# Nanobody mutations at the surface of a helix-turn-helix regulator

The target is a helix-turn-helix transcriptional regulator.

Target sequence: MNIAQKLRAIRQSEGLTQAKFSEISGIALGTLKNYEGGHQDPGIQVVLQVTNAPQFQKYTLWLMTDKTAPEAGQIAPALAHSGPESTESNHSAKRIG

Starting nanobody, numbered sequentially rather than by an antibody scheme: QLQLVESGGGLVQPGGSLRLSCEASGFTFHTLLSGWYRQAPGKQRELVAYIHLGGNTNYADSVKGRFTISRDNAKNTVYLQMNSLRPEDTAIYYCAKIELFGSSRMEEYWGKGTPVTVSS

All structures here are computational predictions, and all outcomes come from scoring their interfaces, not from measurement.

## CDR2 and CDR3 along the target's helices

Round 1 applies p.Asn56Trp + p.Ile98Thr to the starting nanobody. Asn56, in CDR2, only grazes target Thr51, Asn52 and Gln57, while Ile98, in CDR3, rests against target Thr65. The pair is predicted to be advantageous and is carried forward in the best design so far. Trp56 covers target Gln57 and Thr60 and hydrogen-bonds to Asn52 and the Thr51 backbone. Thr98 meets target Met64, and framework Tyr37 gains contact with target Lys67. Fuller packing probably helps, though neither mutation is tested alone.

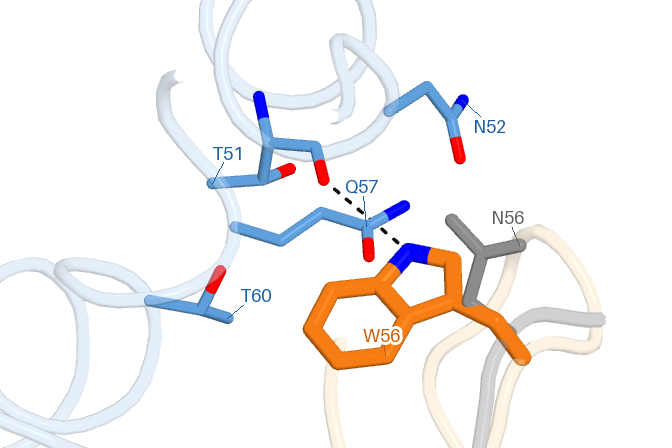
The p.Asn56Trp site, with the old side chain in gray, the new one in orange, and target Thr51, Asn52, Gln57 and Thr60 in blue. The close-ups each come from a single predicted structure, whose polar contacts are dashed; some don't hold up in repeat predictions, and the text doesn't count them.

Round 2 tests p.Thr98Asp + p.Met106Phe. Both original CDR3 residues touch target Met64, and Met106 also reaches target Ile3 and Val47. Predicted affinity is far lower than for the best design so far. No reliable binding arrangement emerges, perhaps because this largely nonpolar patch accommodates a charge or a rigid ring poorly.

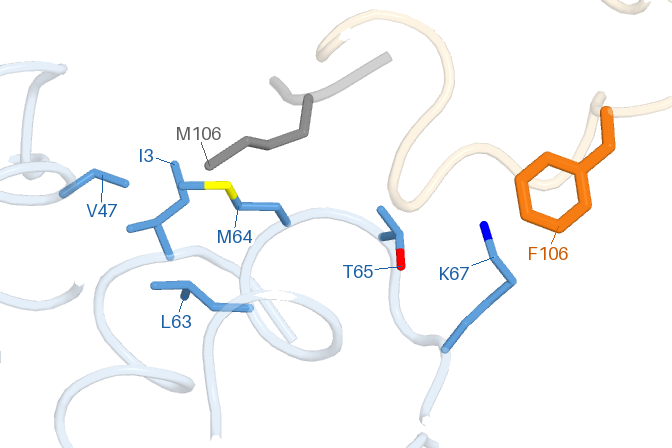
The p.Met106Phe mutation laid onto the earlier pose, near target Ile3, Val47 and Met64.

Round 3 combines p.Thr98Ile + p.Glu108Leu. Thr98 contacts target Met64, and Glu108 lies against target Thr65 while forming a salt bridge with Lys67. The variant scores far below the best design so far and cannot be placed with confidence. Leucine cannot form a salt bridge, which is a plausible cost, but the return to Ile98 may also contribute.

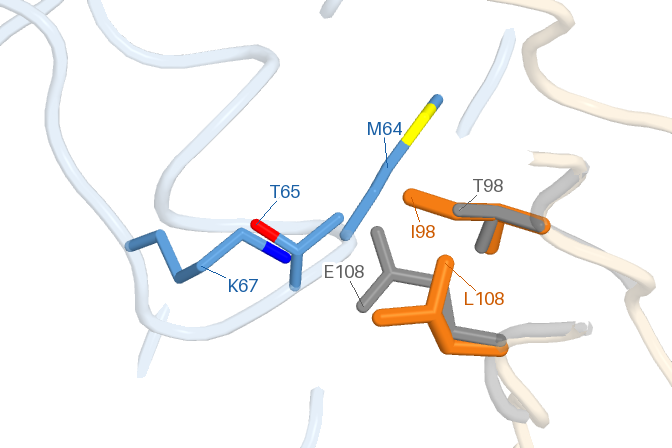
An overlay of p.Thr98Ile + p.Glu108Leu on the earlier pose, with target Met64, Thr65 and Lys67.

## CDR2 and its neighbors

Round 4 makes p.Trp56Met + p.Asn58Lys. Trp56 spans target Thr51, Asn52, Gln57 and Thr60, while Asn58 touches target Gln74 and hydrogen-bonds to the Ala72 backbone. This variant is predicted to bind much worse, and its position on the target is uncertain. A long, charged lysine may be unable to reproduce asparagine's close backbone contact, although this round cannot separate the mutations.

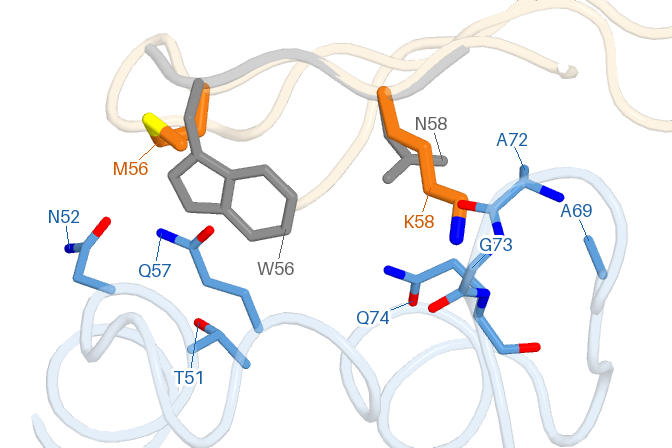
The p.Trp56Met + p.Asn58Lys pair superimposed on the earlier pose, near target Asn52, Gln57, Ala72 and Gln74.

Round 5 introduces p.Leu32Val + p.His52Tyr. Leu32, in CDR1, sits against target Ile44 and Met64, and the nanobody's His52 both touches and hydrogen-bonds to target Thr51. The combination is predicted to be severely damaging, with no dependable model of the complex. Valine may fall short of its partners, and tyrosine may be too large for the histidine site.

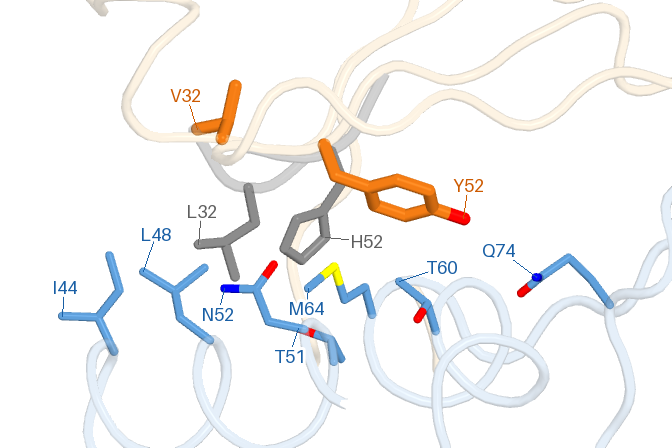
The p.Leu32Val + p.His52Tyr pair laid onto the earlier pose, beside target Ile44, Thr51 and Met64.

In round 6, p.His52Arg alone replaces the histidine bonded to target Thr51. Predicted affinity falls far below that of the best design so far, and no clear binding mode is found. Arginine can donate hydrogen bonds, so the result suggests that this site also depends on size, geometry or charge.

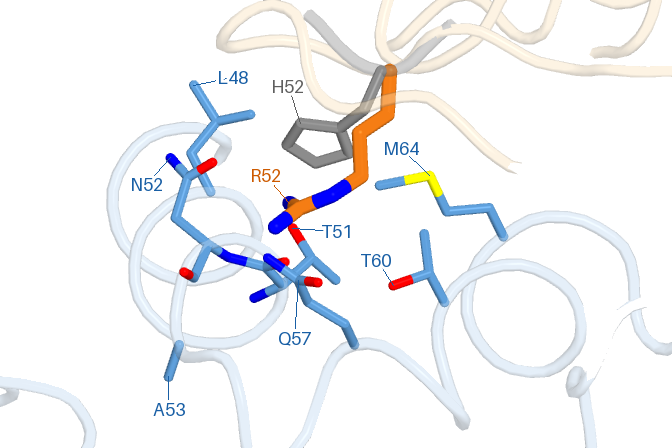
An overlay of p.His52Arg on the earlier pose, among target Leu48, Thr51, Asn52 and Thr60.

Round 7 tests p.Gly54Arg + p.Tyr59Asn. Gly54 just brushes target Asn52, as Tyr59 does target Glu71 and Ala72. The variant is predicted to bind far worse. Arg54 finds no lasting partner, and Asn59 only skims target Glu71. The nanobody shifts, separating Leu32 from target Ile44 and Leu33 from target Met64, and breaking the His52 hydrogen bond to target Thr51. Residues with little direct contact may still shape the loop that positions others.

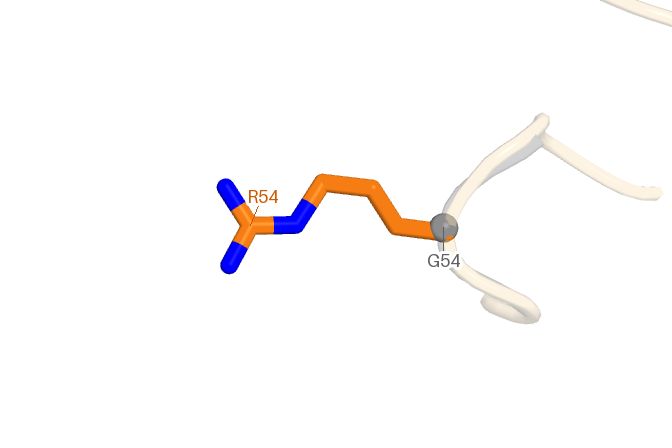
The p.Gly54Arg site with the old nanobody laid onto the new pose and no target residue close enough to draw.

## CDR3 and the surface around target Ile44, Thr51 and Met64

Round 8 brings p.Leu100Gly + p.Ser103Gln to CDR3. Leu100 leans on target Ile44, and Ser103 lightly touches target Ile3 and the loop from Asp41 to Gly43. The pair scores far below the best design so far and yields no trustworthy pose. Glycine removes a hydrophobic side chain and may loosen the loop, while the effect of glutamine remains unresolved.

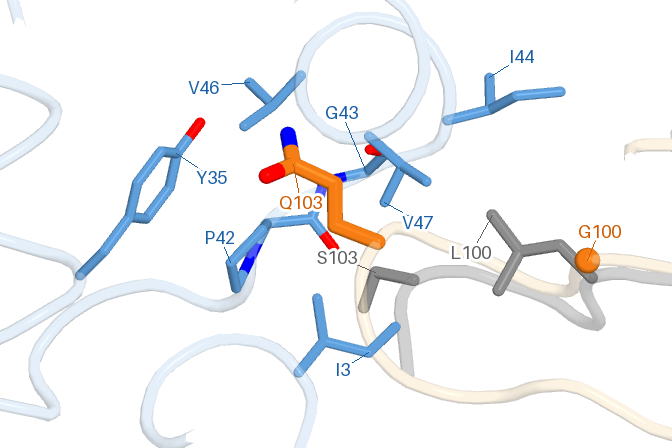
The p.Leu100Gly + p.Ser103Gln pair superimposed on the earlier pose, with target Ile3, Pro42, Gly43 and Ile44.

Round 9 applies p.His52Tyr by itself, again at the contact with target Thr51. It is predicted to be strongly damaging, and the nanobody cannot be reliably positioned. Tyrosine is thus sufficient for a loss like that in round 5, probably because its larger ring puts the polar group out of place. Whether Val32 would be tolerated is unknown.

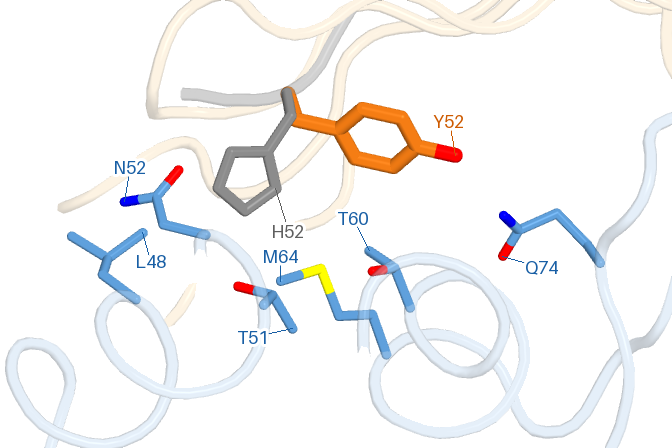
The p.His52Tyr mutation laid onto the earlier pose, near target Leu48, Thr51, Asn52 and Met64.

Round 10 pairs p.His52Met + p.Thr98Ile, replacing residues that contact target Thr51 and Met64, respectively. Predicted affinity is much lower. Met52 settles against target Thr60 and Met64 without histidine's hydrogen bond, and Ile98 touches target Thr65. Trp56 loses its contact with target Thr60 and its bond to the Thr51 backbone, and Tyr37 leaves target Lys67. The new packing apparently cannot offset these losses.

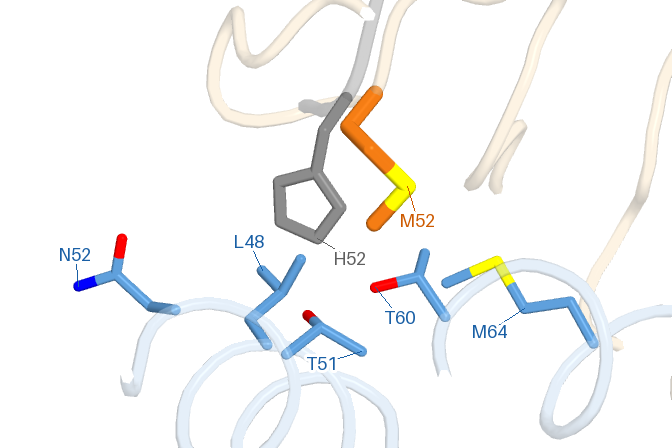
The p.His52Met site with target Leu48, Thr51, Asn52, Thr60 and Met64.

Round 11 makes p.Thr98Tyr + p.Ser103Phe. Thr98 adjoins target Met64, while Ser103 grazes target Ile3 and Asp41 to Gly43. The result scores far below the best design so far. Tyr98 meets target Thr65 and Phe103 meets target Gly43, but Met106 parts from target Ile3 and Val47, and Tyr37 from target Lys67. The added bulk may displace more useful contacts.

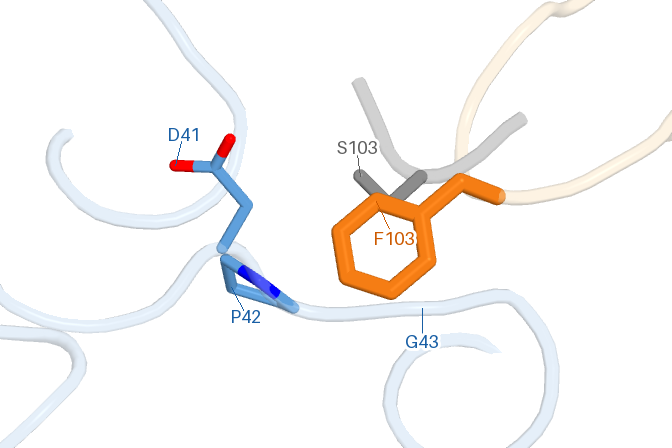
The p.Ser103Phe site beside target Asp41, Pro42 and Gly43.

Round 12 tests p.Gly54Ile + p.Thr98Ser. Gly54 has only marginal contact with target Asn52, and Thr98 rests on target Met64. Much worse binding is predicted, with no convincing arrangement of the complex. Isoleucine could strain a turn that suits glycine, and serine lacks a methyl group that may help threonine pack.

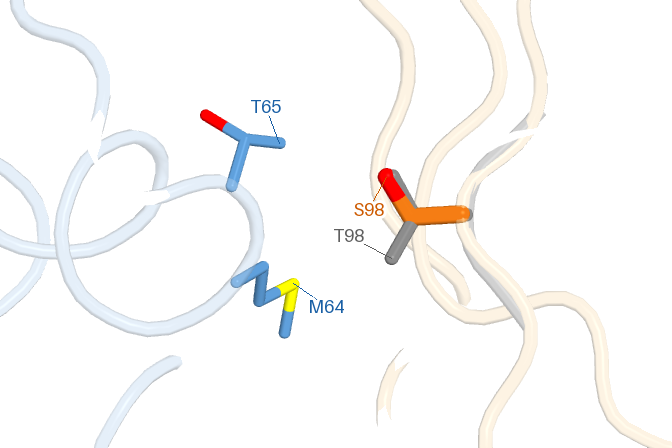
An overlay of p.Thr98Ser on the earlier pose, with target Met64 and Thr65.

## The CDRs facing target Leu48 to Met64

Round 13 combines p.Leu33Thr + p.His52Gln. Leu33, in CDR1, contacts target Met64, and His52 hydrogen-bonds to target Thr51. The pair is predicted to be highly damaging and leaves the pose unresolved. Threonine offers less nonpolar surface than leucine, and flexible glutamine may be a poor substitute for the histidine ring.

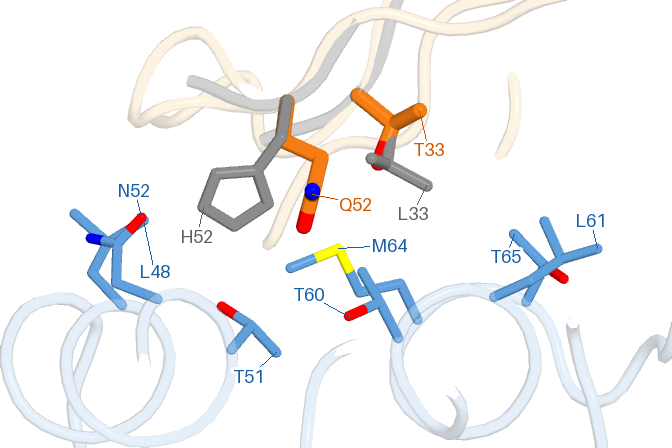
The p.Leu33Thr + p.His52Gln pair laid onto the earlier pose, near target Thr51, Asn52 and Met64.

Round 14 introduces p.Trp56Asn + p.Met106Val. Trp56 engages target Thr51, Asn52, Gln57 and Thr60, and Met106 engages target Ile3, Val47 and Met64. Predicted affinity is far lower. Asn56 keeps only a hydrogen bond to target Asn52, and Val106 scarcely reaches target Ile3 and Met64. His52 and Leu53 gain contact with target Thr60 and Ile44, respectively, but Thr98 and Glu108 lose target Met64 and Thr65. The shorter side chains probably leave the interface underfilled.

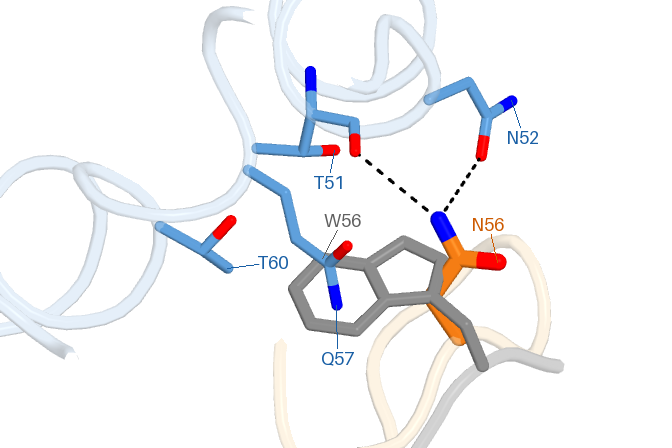
The p.Trp56Asn site with target Thr51, Asn52, Gln57 and Thr60.

Round 15 changes adjacent residues with p.His52Ser + p.Leu53Phe. His52 bonds to target Thr51, and Leu53 lies against target Leu48. The variant scores far below the best design so far, and its contacts cannot be assigned reliably. Serine may be too short to stand in for histidine, or phenylalanine may crowd the target helix.

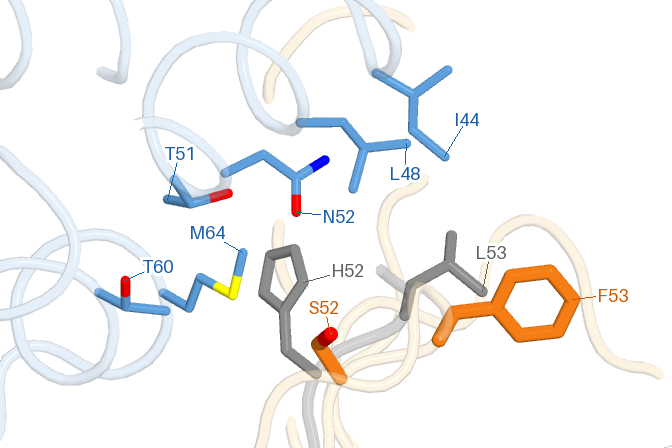
The p.His52Ser + p.Leu53Phe pair superimposed on the earlier pose, with target Ile44, Leu48, Thr51 and Asn52.

Round 16 makes p.Tyr50Phe + p.Trp56Met. Tyr50, in CDR2, touches target Leu61 and Gln74 and hydrogen-bonds to the latter. Trp56 covers target Gln57 and Thr60 and bonds to Asn52 and the Thr51 backbone. The variant is predicted to bind better and becomes the best design so far.

Those hydrogen bonds disappear, but both new residues keep the packing partners, and Phe50 adds target Thr60. His52 trades packing against target Thr51 for Met64, and Leu53 reaches target Ile44, while Met106 loses target Val47 and Glu108 loses target Thr65. Nonpolar fit may matter more here than hydrogen bonds, which must compete with water. The result also points toward Lys58 as the problem in round 4, although the backgrounds differ.

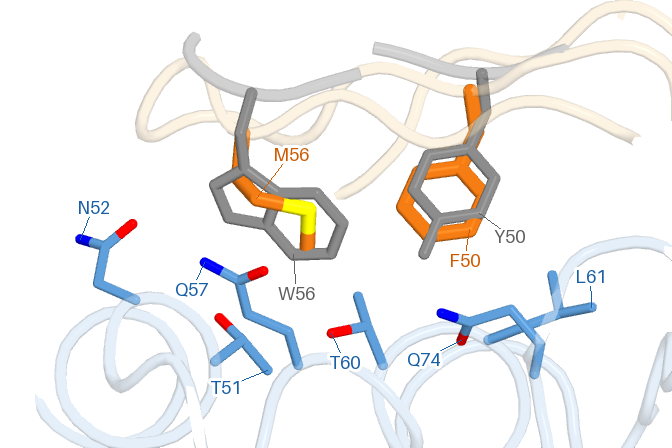
The p.Tyr50Phe + p.Trp56Met pair with target Thr51, Asn52, Gln57, Thr60, Leu61 and Gln74.

## Contacts with target Ile44, Leu61 and Met64

Round 17 tests p.Leu100Phe, where the CDR3 leucine rests against target Ile44. Predicted affinity is higher, and the mutation joins the best design so far. Phe100 retains target Ile44 and extends to Ile3 and Gly43. The gain belongs to this mutation alone, probably because the broad ring covers more of a nonpolar surface.

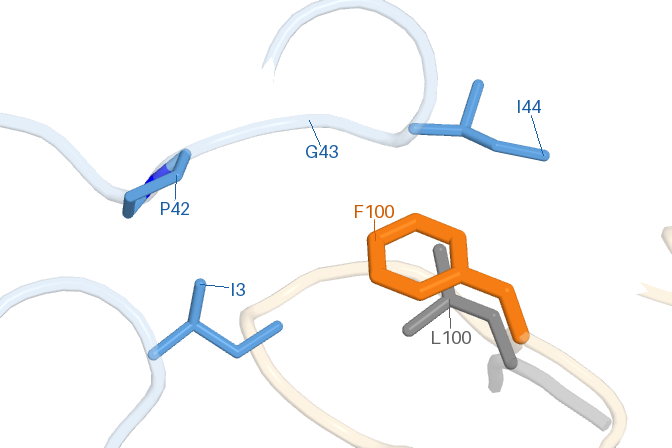
The p.Leu100Phe site with target Ile3, Pro42, Gly43 and Ile44.

Round 18 applies p.Leu33Trp + p.Phe50Tyr. Leu33 touches target Met64, and Phe50 contacts target Thr60, Leu61 and Gln74. The pair is predicted to be very damaging, and no credible complex emerges. Since Tyr50 is accommodated in earlier designs, crowding by Trp33 is the likelier main cause.

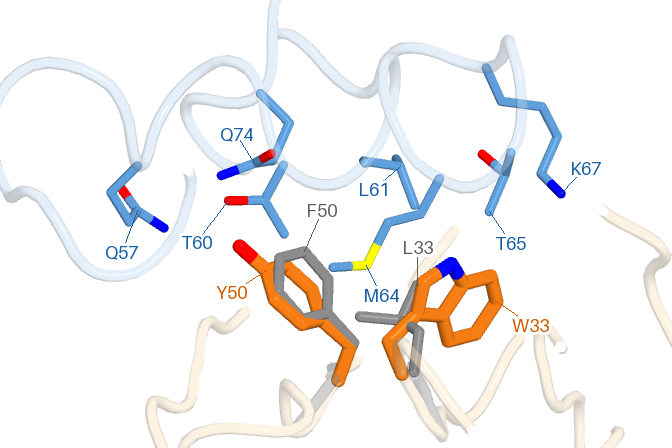
An overlay of p.Leu33Trp + p.Phe50Tyr on the earlier pose, near target Thr60, Leu61, Met64 and Gln74.

Round 19 pairs p.Phe50Ser + p.Thr98Ser. Phe50 lies across target Thr60, Leu61 and Gln74, with Thr98 against target Met64. This variant is predicted to bind far worse than the best design so far, and its placement is uncertain. Both mutations remove nonpolar surface, which probably leaves gaps along the target helix.

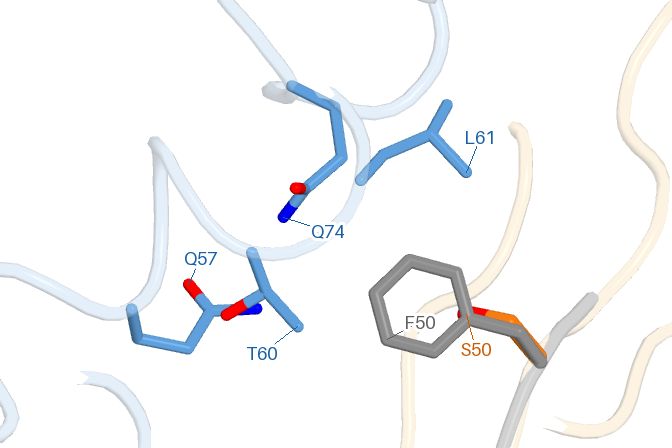
The p.Phe50Ser mutation laid onto the earlier pose, with target Gln57, Thr60, Leu61 and Gln74.

## The whole interface

The best design overall comes from round 17 and scores far above the starting nanobody. It differs from the start by p.Tyr50Phe + p.Asn56Met + p.Ile98Thr + p.Leu100Phe, and its interface is predicted with confidence.

Final sequence: QLQLVESGGGLVQPGGSLRLSCEASGFTFHTLLSGWYRQAPGKQRELVAFIHLGGMTNYADSVKGRFTISRDNAKNTVYLQMNSLRPEDTAIYYCAKTEFFGSSRMEEYWGKGTPVTVSS

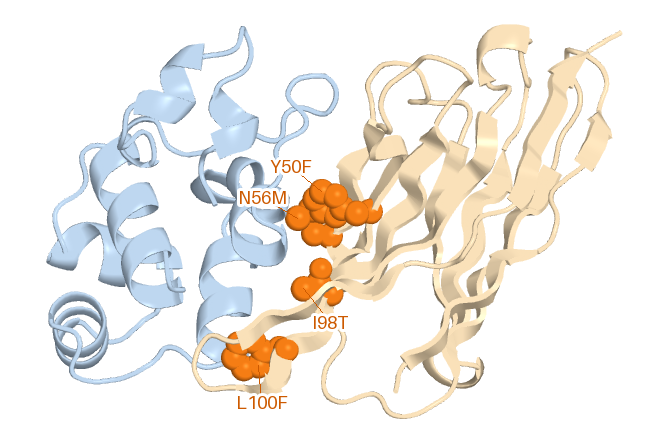
The whole final complex, with the target in pale blue, the nanobody in pale orange and the side chains that differ from the start as orange spheres.

The predictions favor a binder that surrounds target Met64 with modestly sized side chains: Leu32, Leu33, His52, Thr98 and Met106. Beside this cluster, they favor an aromatic Phe100 over target Ile3, Gly43 and Ile44. In CDR2 they prefer the nonpolar pairing of Phe50 and Met56 across target Gln57, Thr60, Leu61 and Gln74, with Leu53 retained against target Leu48.

The best model also keeps specific polar contacts. His52 hydrogen-bonds to target Thr51 and Asn52, Asn58 bonds to target Gln57, Gln74 and the Ala72 backbone, and Glu108 forms a salt bridge with target Lys67.

The clearest changes to avoid are arginine and tyrosine at binder position 52, each predicted to be damaging alone. Paired mutations give less certain warnings against other replacements of His52 or Thr98, very small residues at 50 or 100, bulk at 33 or 54, and the loss of Asn58, Met106 or Glu108. Overall, the predictions favor broader nonpolar coverage that leaves the histidine and its neighbors around target Met64 in place.